# Side-chain replacements in a minibinder for a Holliday junction resolvase

The target was a Holliday junction resolvase from Nanoarchaeota.

Target sequence: MANNYKIGYYYERKVKSILEKQGYTTWRTPGSHSPIDIIALSRDGKIKLIQVKRNRKKIKLHNINYMDLYQLYNLVKYYEKSQNIDIEVWIFNENNLDIYNKNDILNIKNAISLQS

Starting binder: MSIKDQIFDDIVEFIDRLAKAQSSGDPKDKTKLLKAMIKLEPVLKEFVKVKGNKEAREFVKTLFAILGVMGGGSFPEIYKALKKIFDKVFDSAD

The predicted pose of the binder on its target:
Amino acid sequence: MANNYKIGYYYERKVKSILEKQGYTTWRTPGSHSPIDIIALSRDGKIKLIQVKRNRKKIKLHNINYMDLYQLYNLVKYYEKSQNIDIEVWIFNENNLDIYNKNDILNIKNAISLQS
Amino acid sequence: MSIKDQIFDDIVEFIDRLAKAQSSGDPKDKTKLLKAMIKLEPVLKEFVKVKGNKEAREFVKTLFAILGVMGGGSFPEIYKALKKIFDKVFDSAD
């Protein structure tokens, strides 16, 4: 239990480190009612809203928790036309990192809508 | 030092205060956040002068997005205060 908490925190700090090396200023979120774990702001005023996932075995975007996907889809839909707001899911699988963007989340929108 | 850097630093300070107020739950941190919001009005007016109205409006959308992600409905007075700042900066002749 404590090990799982530390592992989750480790991957969020790893995401922050990667983005800070790219010139972003980053924050962890409280996460209680939002699917977003990390906010990253660039000096040109663009932001990334990032959910961080870690799984021992390889998973893809459609394998994450349905309620998280639903919340992410709604967030992406609200900001669909924004050029300054990006929404990403970063999935760490063993020695691999897969990053999914707004378009990836939108591509599953019909399946989420039919599941309502 | 460029105006851009000063604007960015003040926005970072606001977001730092937002994050602190949300995580701590202490009413004093919410008061400090509201005080930092007062500084946003002249910062955004300067941003409009430098970058133009359209680009500044798009940036304010990012501030509302950050507020939504950080607090959601937990800080209605912060949302209301940010909306008032937006109206003062942009709504002189709608």

Every structure and every effect on binding described here was predicted by computation, and none was measured.

## F8L + D16P + K61M

The F8L + D16P + K61M design was predicted to grip the target far more loosely than the starting binder, which remained the current lead. In binder helix 1, F8 had rested against target L41, S42 and R43, and D16 had hydrogen-bonded to target W27; K61, in helix 3, had only grazed target I85. No reliable complex emerged. Proline may have disrupted the helix, although its effect was not isolated.

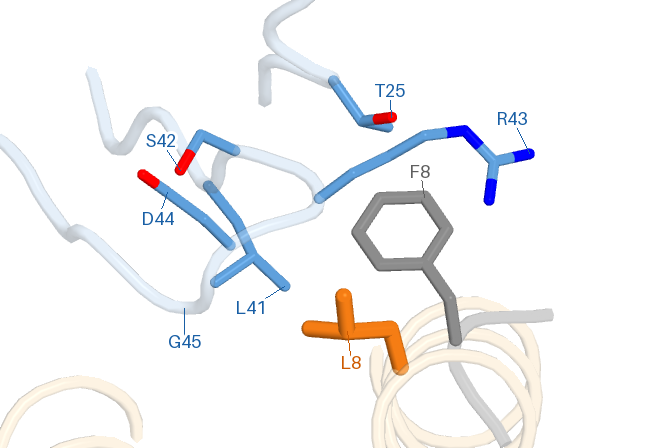
F8L near target L41, S42 and R43, with the old side chain gray, the new one orange and target residues blue. Here and below, any dashes link polar atoms that lie close in one sampled model; the text goes by what most predictions agree on, which may be fewer bonds.

## V12N + I15F + M70F

V12N + I15F + M70F seemed strongly unfavorable to predicted binding. All three original side chains had lain against target W27, with V12 also reaching target T25, and M70 target T29 and I39. The variant could not be placed with confidence. A polar amide and two rigid rings plausibly fitted this hydrophobic cluster poorly.

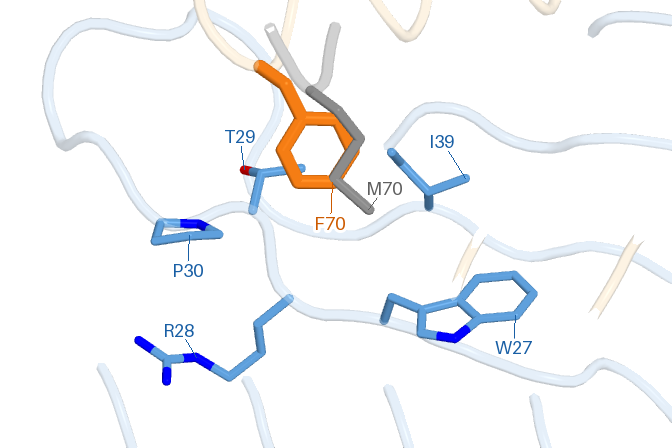
M70F near target W27, T29 and I39.

## T62Q

Compared with the current lead, T62Q was predicted to bind worse. The threonine, in binder helix 3, had sat against target I47 and I85. Glutamine kept those neighbors and added hydrogen bonds to target G45 and N84, so the contacts alone did not explain the decline.

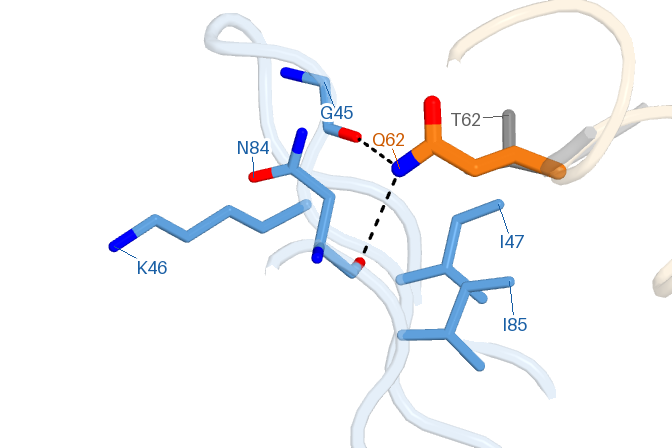
T62Q among target G45, I47, N84 and I85.

## F8T + K61V + V69Q

F8T + K61V + V69Q shifted predicted binding sharply for the worse, leaving no dependable pose. Binder V69 had nestled among target T29, I36, I39 and L49, a largely hydrophobic site where a glutamine would probably lack polar partners. The ring of F8 was removed too, so the cause remained uncertain.

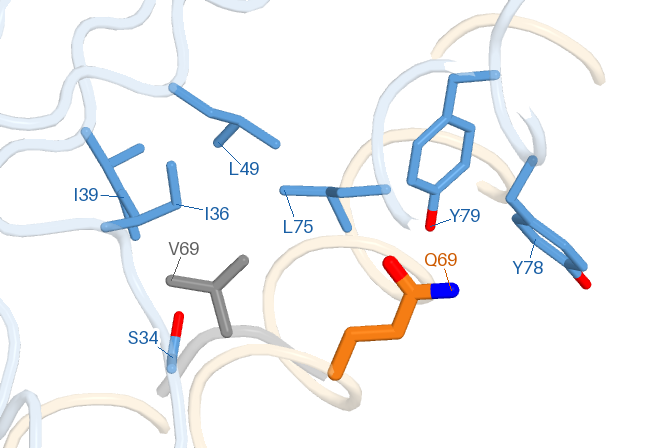
V69Q near target I36, I39 and L49, with the variant laid onto the earlier pose.

## I15L + E58H + F64Y

The modelled grip loosened greatly with I15L + E58H + F64Y. Binder L15 still met target W27, H58 brushed target N84 much as E58 had, and Y64 lost the faint contact of F64 with target Y79. Elsewhere, binder Q22 left target P30 and binder M70 left target T29. A new salt bridge from binder D9 to target R43 evidently did not compensate.

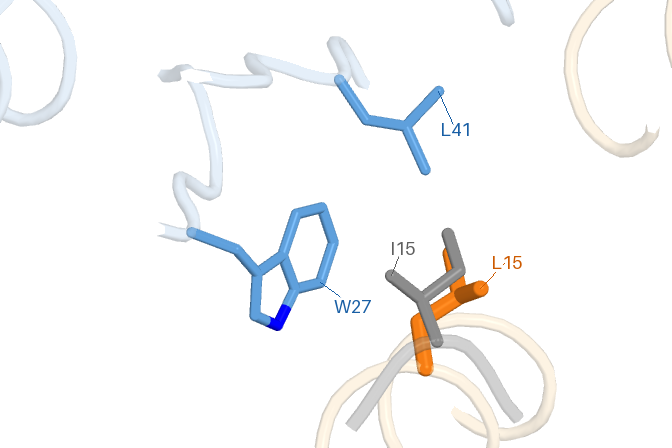
I15L beside target W27 and L41.

## K4L + Q22V + M70E

K4L + Q22V + M70E appeared highly unfavorable to predicted binding. Binder V22 retained the contact with target P30, while L4 lost a marginal one with target R43. E70 left the methionine's site on target W27, T29 and I39 and merely skimmed target G31 and S32. The binder moved, parting its A65 from target Y79 and its I66 from target I47. The cost of burying a carboxylate offered a likely, though unisolated, explanation.

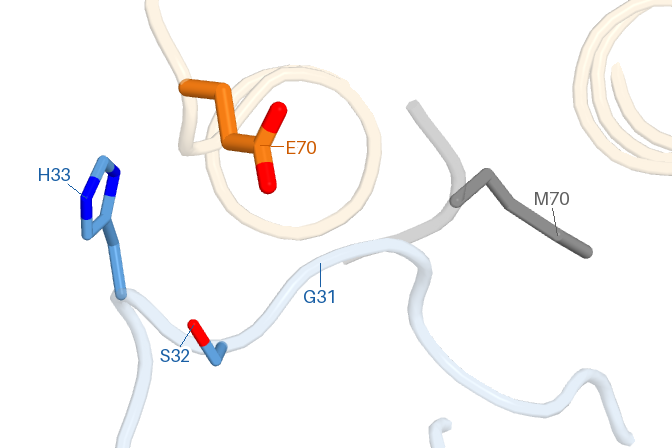
M70E near target G31, S32 and H33, with the old binder laid onto the new pose.

## V12L

Against the current lead, V12L was computed to be far worse. Valine had touched both T25 and W27 on a target strand, whereas leucine touched only W27. This suggested that the site needed a compact shape as well as hydrophobicity.

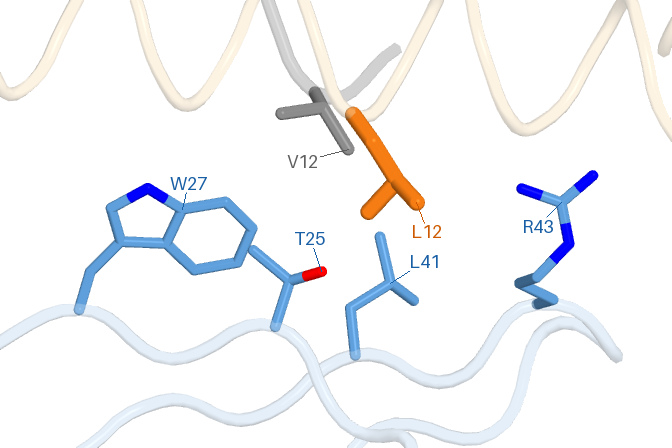
V12L beside target T25 and W27.

## D16Q

D16Q moved predicted binding in an unfavorable direction. The aspartate's hydrogen bond to target W27 gave way to a glancing contact, and binder V12 and I66 lost target T25 and I39, respectively. A short carboxylate may have been better placed to accept a bond from the indole NH.

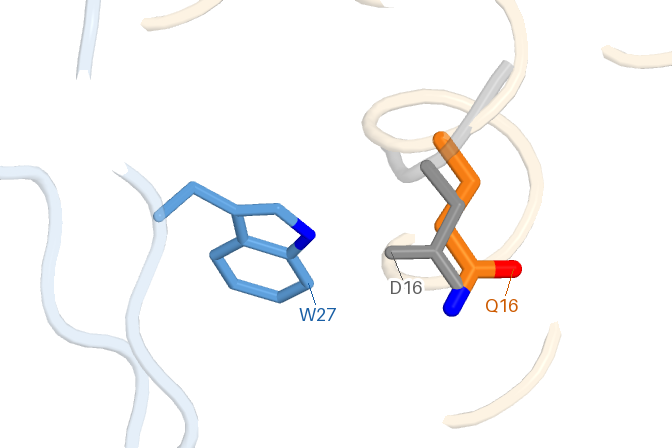
D16Q beside target W27.

## F59Q + F64M + V69G

The predicted hold of F59Q + F64M + V69G was much weaker, and no credible complex formed. The replacements, all in binder helix 3, removed one ring from target G45, another from the fringe of target Y79, and the valine from its hydrophobic site. Glycine could both leave a cavity and destabilize a helix, but the contributions were inseparable.

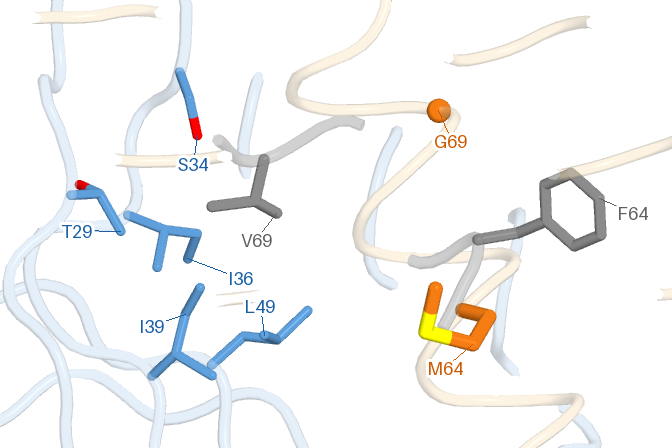
V69G and F64M, laid onto the earlier pose, with target T29, I36, I39 and L49.

## D16H + F59A + F64L

D16H + F59A + F64L seemed very detrimental to modelled binding. Binder H16 preserved a hydrogen bond to target W27 and also leaned against it. However, A59 no longer reached target G45, L64 made no lasting contact, and binder V12 lost target T25. Keeping the hydrogen bond was apparently not enough.

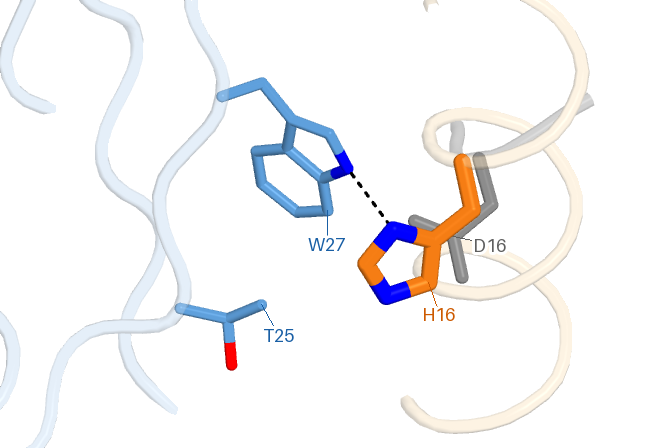
D16H near target T25 and W27.

## I15M

Relative to the current lead, I15M was predicted to bind far worse. Methionine still lay against target W27, and binder D9 bridged to target R43, but binder I66 lost target I47. The longer, more flexible chain may have disturbed neighboring packing, although the contacts hardly accounted for so large a decline.

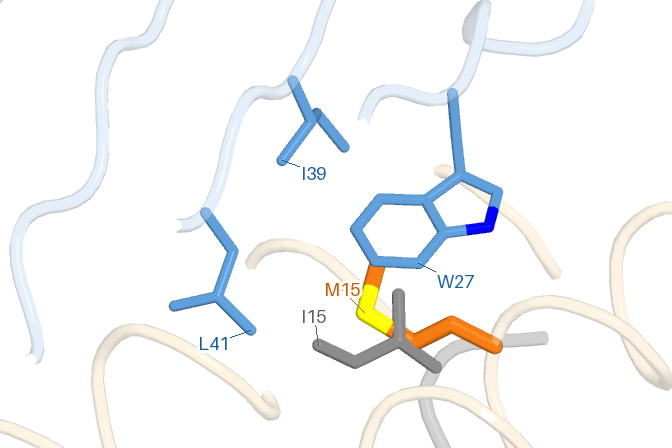
I15M near target W27, I39 and L41.

## K61Y

K61Y shifted computed binding unfavorably. The lysine had just reached target I85, and the tyrosine found no consistent partner. So small a change at the interface left the result unexplained.

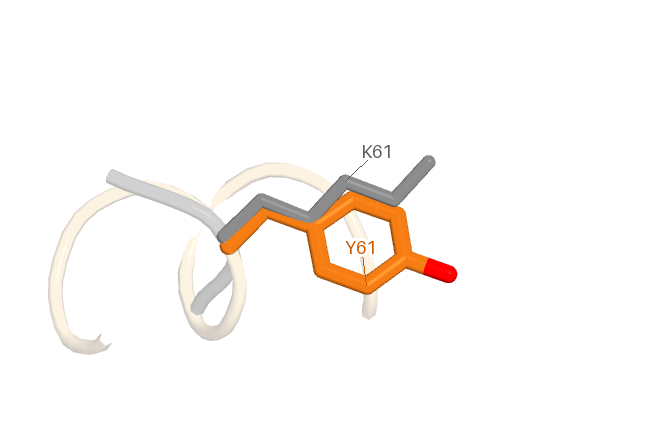
K61Y, with no target residue close enough to be drawn.

## T62W

The T62W variant's grip was predicted to loosen. Tryptophan kept target I47 and I85, extended to target L41, G45 and N84, and hydrogen-bonded to the G45 backbone. Meanwhile, binder F59 lost target G45 and binder V12 lost target T25. As with glutamine, a larger residue made additional contacts yet fared worse, suggesting limited room at position 62.

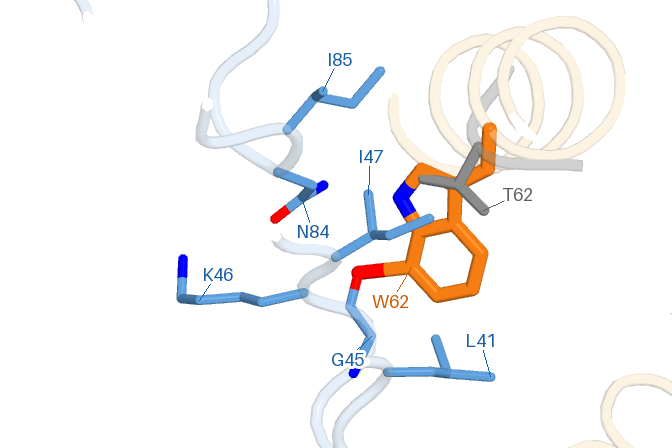
T62W among target L41, G45, I47, N84 and I85.

## E58Y

E58Y appeared unfavorable to predicted binding. Glutamate had skirted target S82 and N84; tyrosine settled against S82, and the binder shifted. Despite new polar contacts, binder I66 lost target I47, and binder V69 lost target I39 and L49. A gain at the rim seemed to have cost hydrophobic packing at the center.

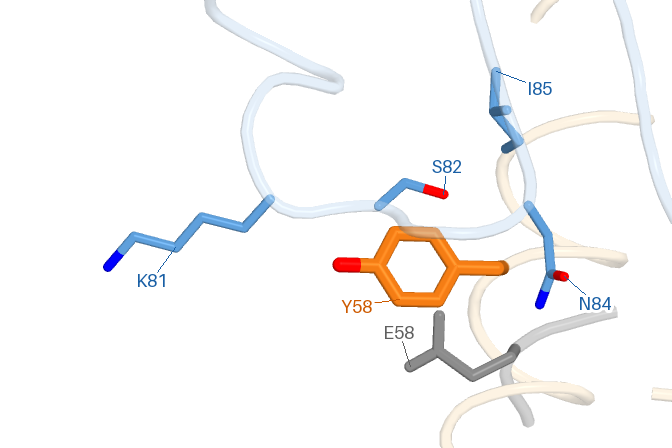
E58Y near target S82, N84 and I85.

## F8Y

F8Y was computed to be about equivalent to the current lead and was not kept. The ring stayed against target L41, S42 and R43, while its hydroxyl allowed hydrogen bonds to target T25 and the L41 backbone. These may only have repaid the cost of removing water from that group.

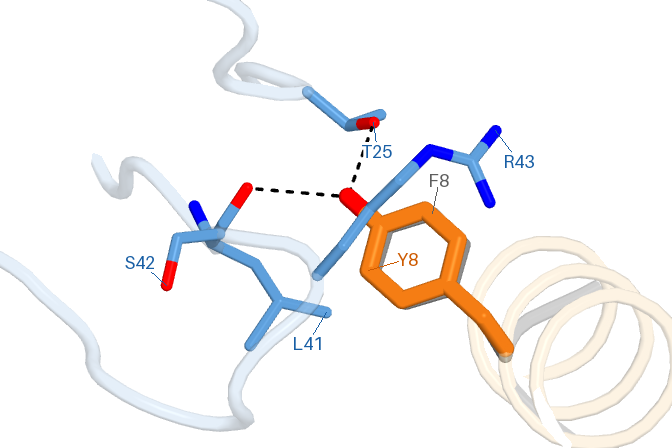
F8Y among target T25, L41, S42 and R43.

## G68K

G68K shifted predicted binding favorably and became the current lead. Glycine, in binder helix 3, had made no persistent contact, whereas lysine lay against L75 in a target helix. Binder I3 also engaged target R43 and D44, though binder M70 lost target T29. Lysine's hydrocarbon stem probably supplied useful packing, and replacing glycine may have steadied the helix.

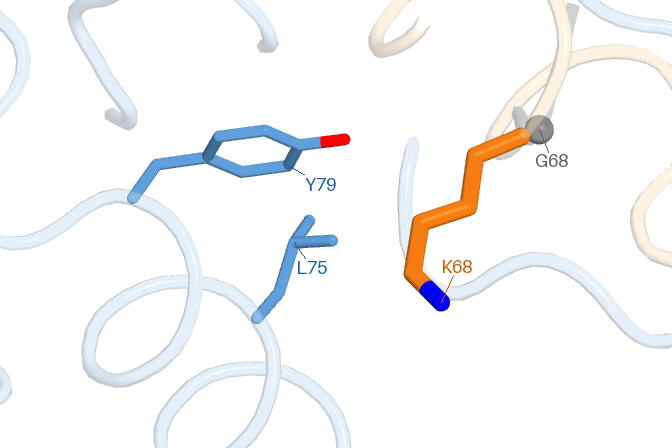
G68K beside target L75 and Y79.

## I15T + E58P + F59W

The modelled grip tightened with I15T + E58P + F59W, and this design, retaining K68, became the current lead. Binder T15 stayed on target W27. P58 turned a faint contact with target N84 into close packing and a backbone hydrogen bond, and W59 covered target R43 and D44 as well as G45. Binder T62 gained hydrogen bonds to target N84 and the G45 backbone, while the I3 contacts disappeared. A closer fit to these target loops was a plausible cause, but no single replacement could be credited.

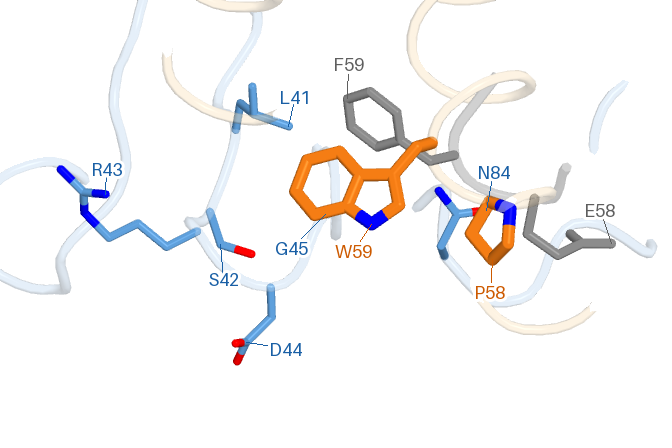
F59W and E58P near target R43, D44, G45 and N84.

## F8L

Placed alone in the current lead, F8L seemed strongly unfavorable to predicted binding and was discarded. Leucine held none of the ring's contacts with target L41, S42 and R43. The binder shifted, its W59 left target R43 and D44, and its T62 lost the bond to target G45. Since tyrosine had been tolerated, an aromatic ring appeared to anchor this region.

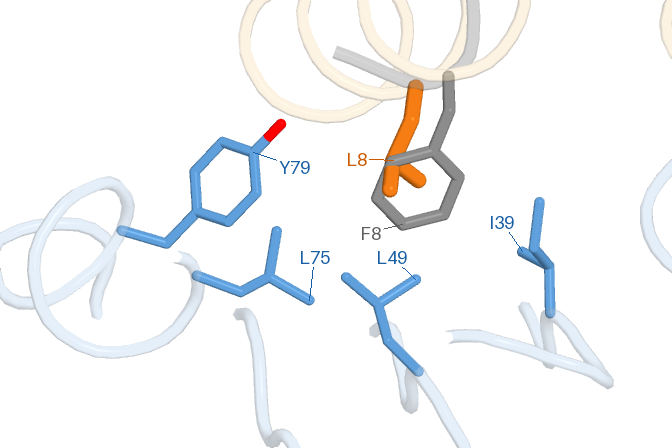
F8L, with the old binder laid onto the new pose and target I39, L49, L75 and Y79 drawn.

## The resulting binder

The best design overall carried I15T + E58P + F59W + G68K. It had a confidently modelled interface and was predicted to bind far better than the starting binder.

Final sequence: MSIKDQIFDDIVEFTDRLAKAQSSGDPKDKTKLLKAMIKLEPVLKEFVKVKGNKEARPWVKTLFAILKVMGGGSFPEIYKALKKIFDKVFDSAD

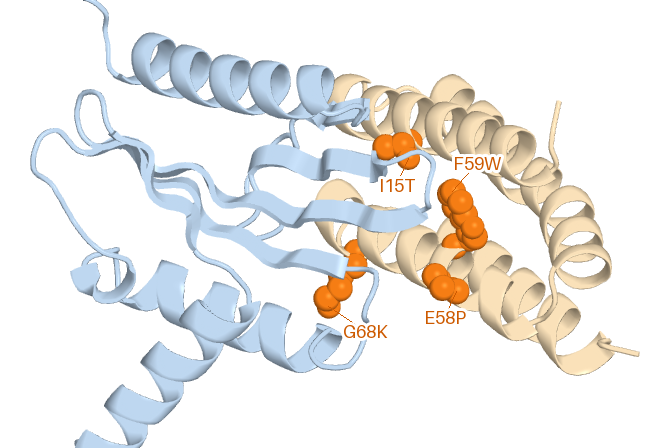
The final complex, with the target pale blue, the binder pale orange and side chains differing from the start as orange spheres.

## What the target wanted from a binder

In binder helix 1, the predictions favored an aromatic ring at position 8 against target L41 to R43, beside the salt bridge from binder D5 to target R43. Around target W27, they favored compact, branched residues at positions 12 and 15 and a hydrogen-bonding aspartate at 16.

In helix 3, the preferred design placed hydrophobic I66, V69 and M70 over target W27, I36, I39, I47 and L49. It kept a small threonine at 62 and laid K68 along target L75, Y78 and Y79. P58 and W59 met the target's loops, although their support came only from a combination with T15.

The predictions argued against leucine at binder positions 8 or 12, methionine at 15, larger residues at 62, and tyrosine at 58 or 61. Less directly, they discouraged polar or charged residues at 69 and 70, and small ones at 59. Extra hydrogen bonds and salt bridges were a poor guide by themselves, since they repeatedly appeared in designs with weaker predicted binding.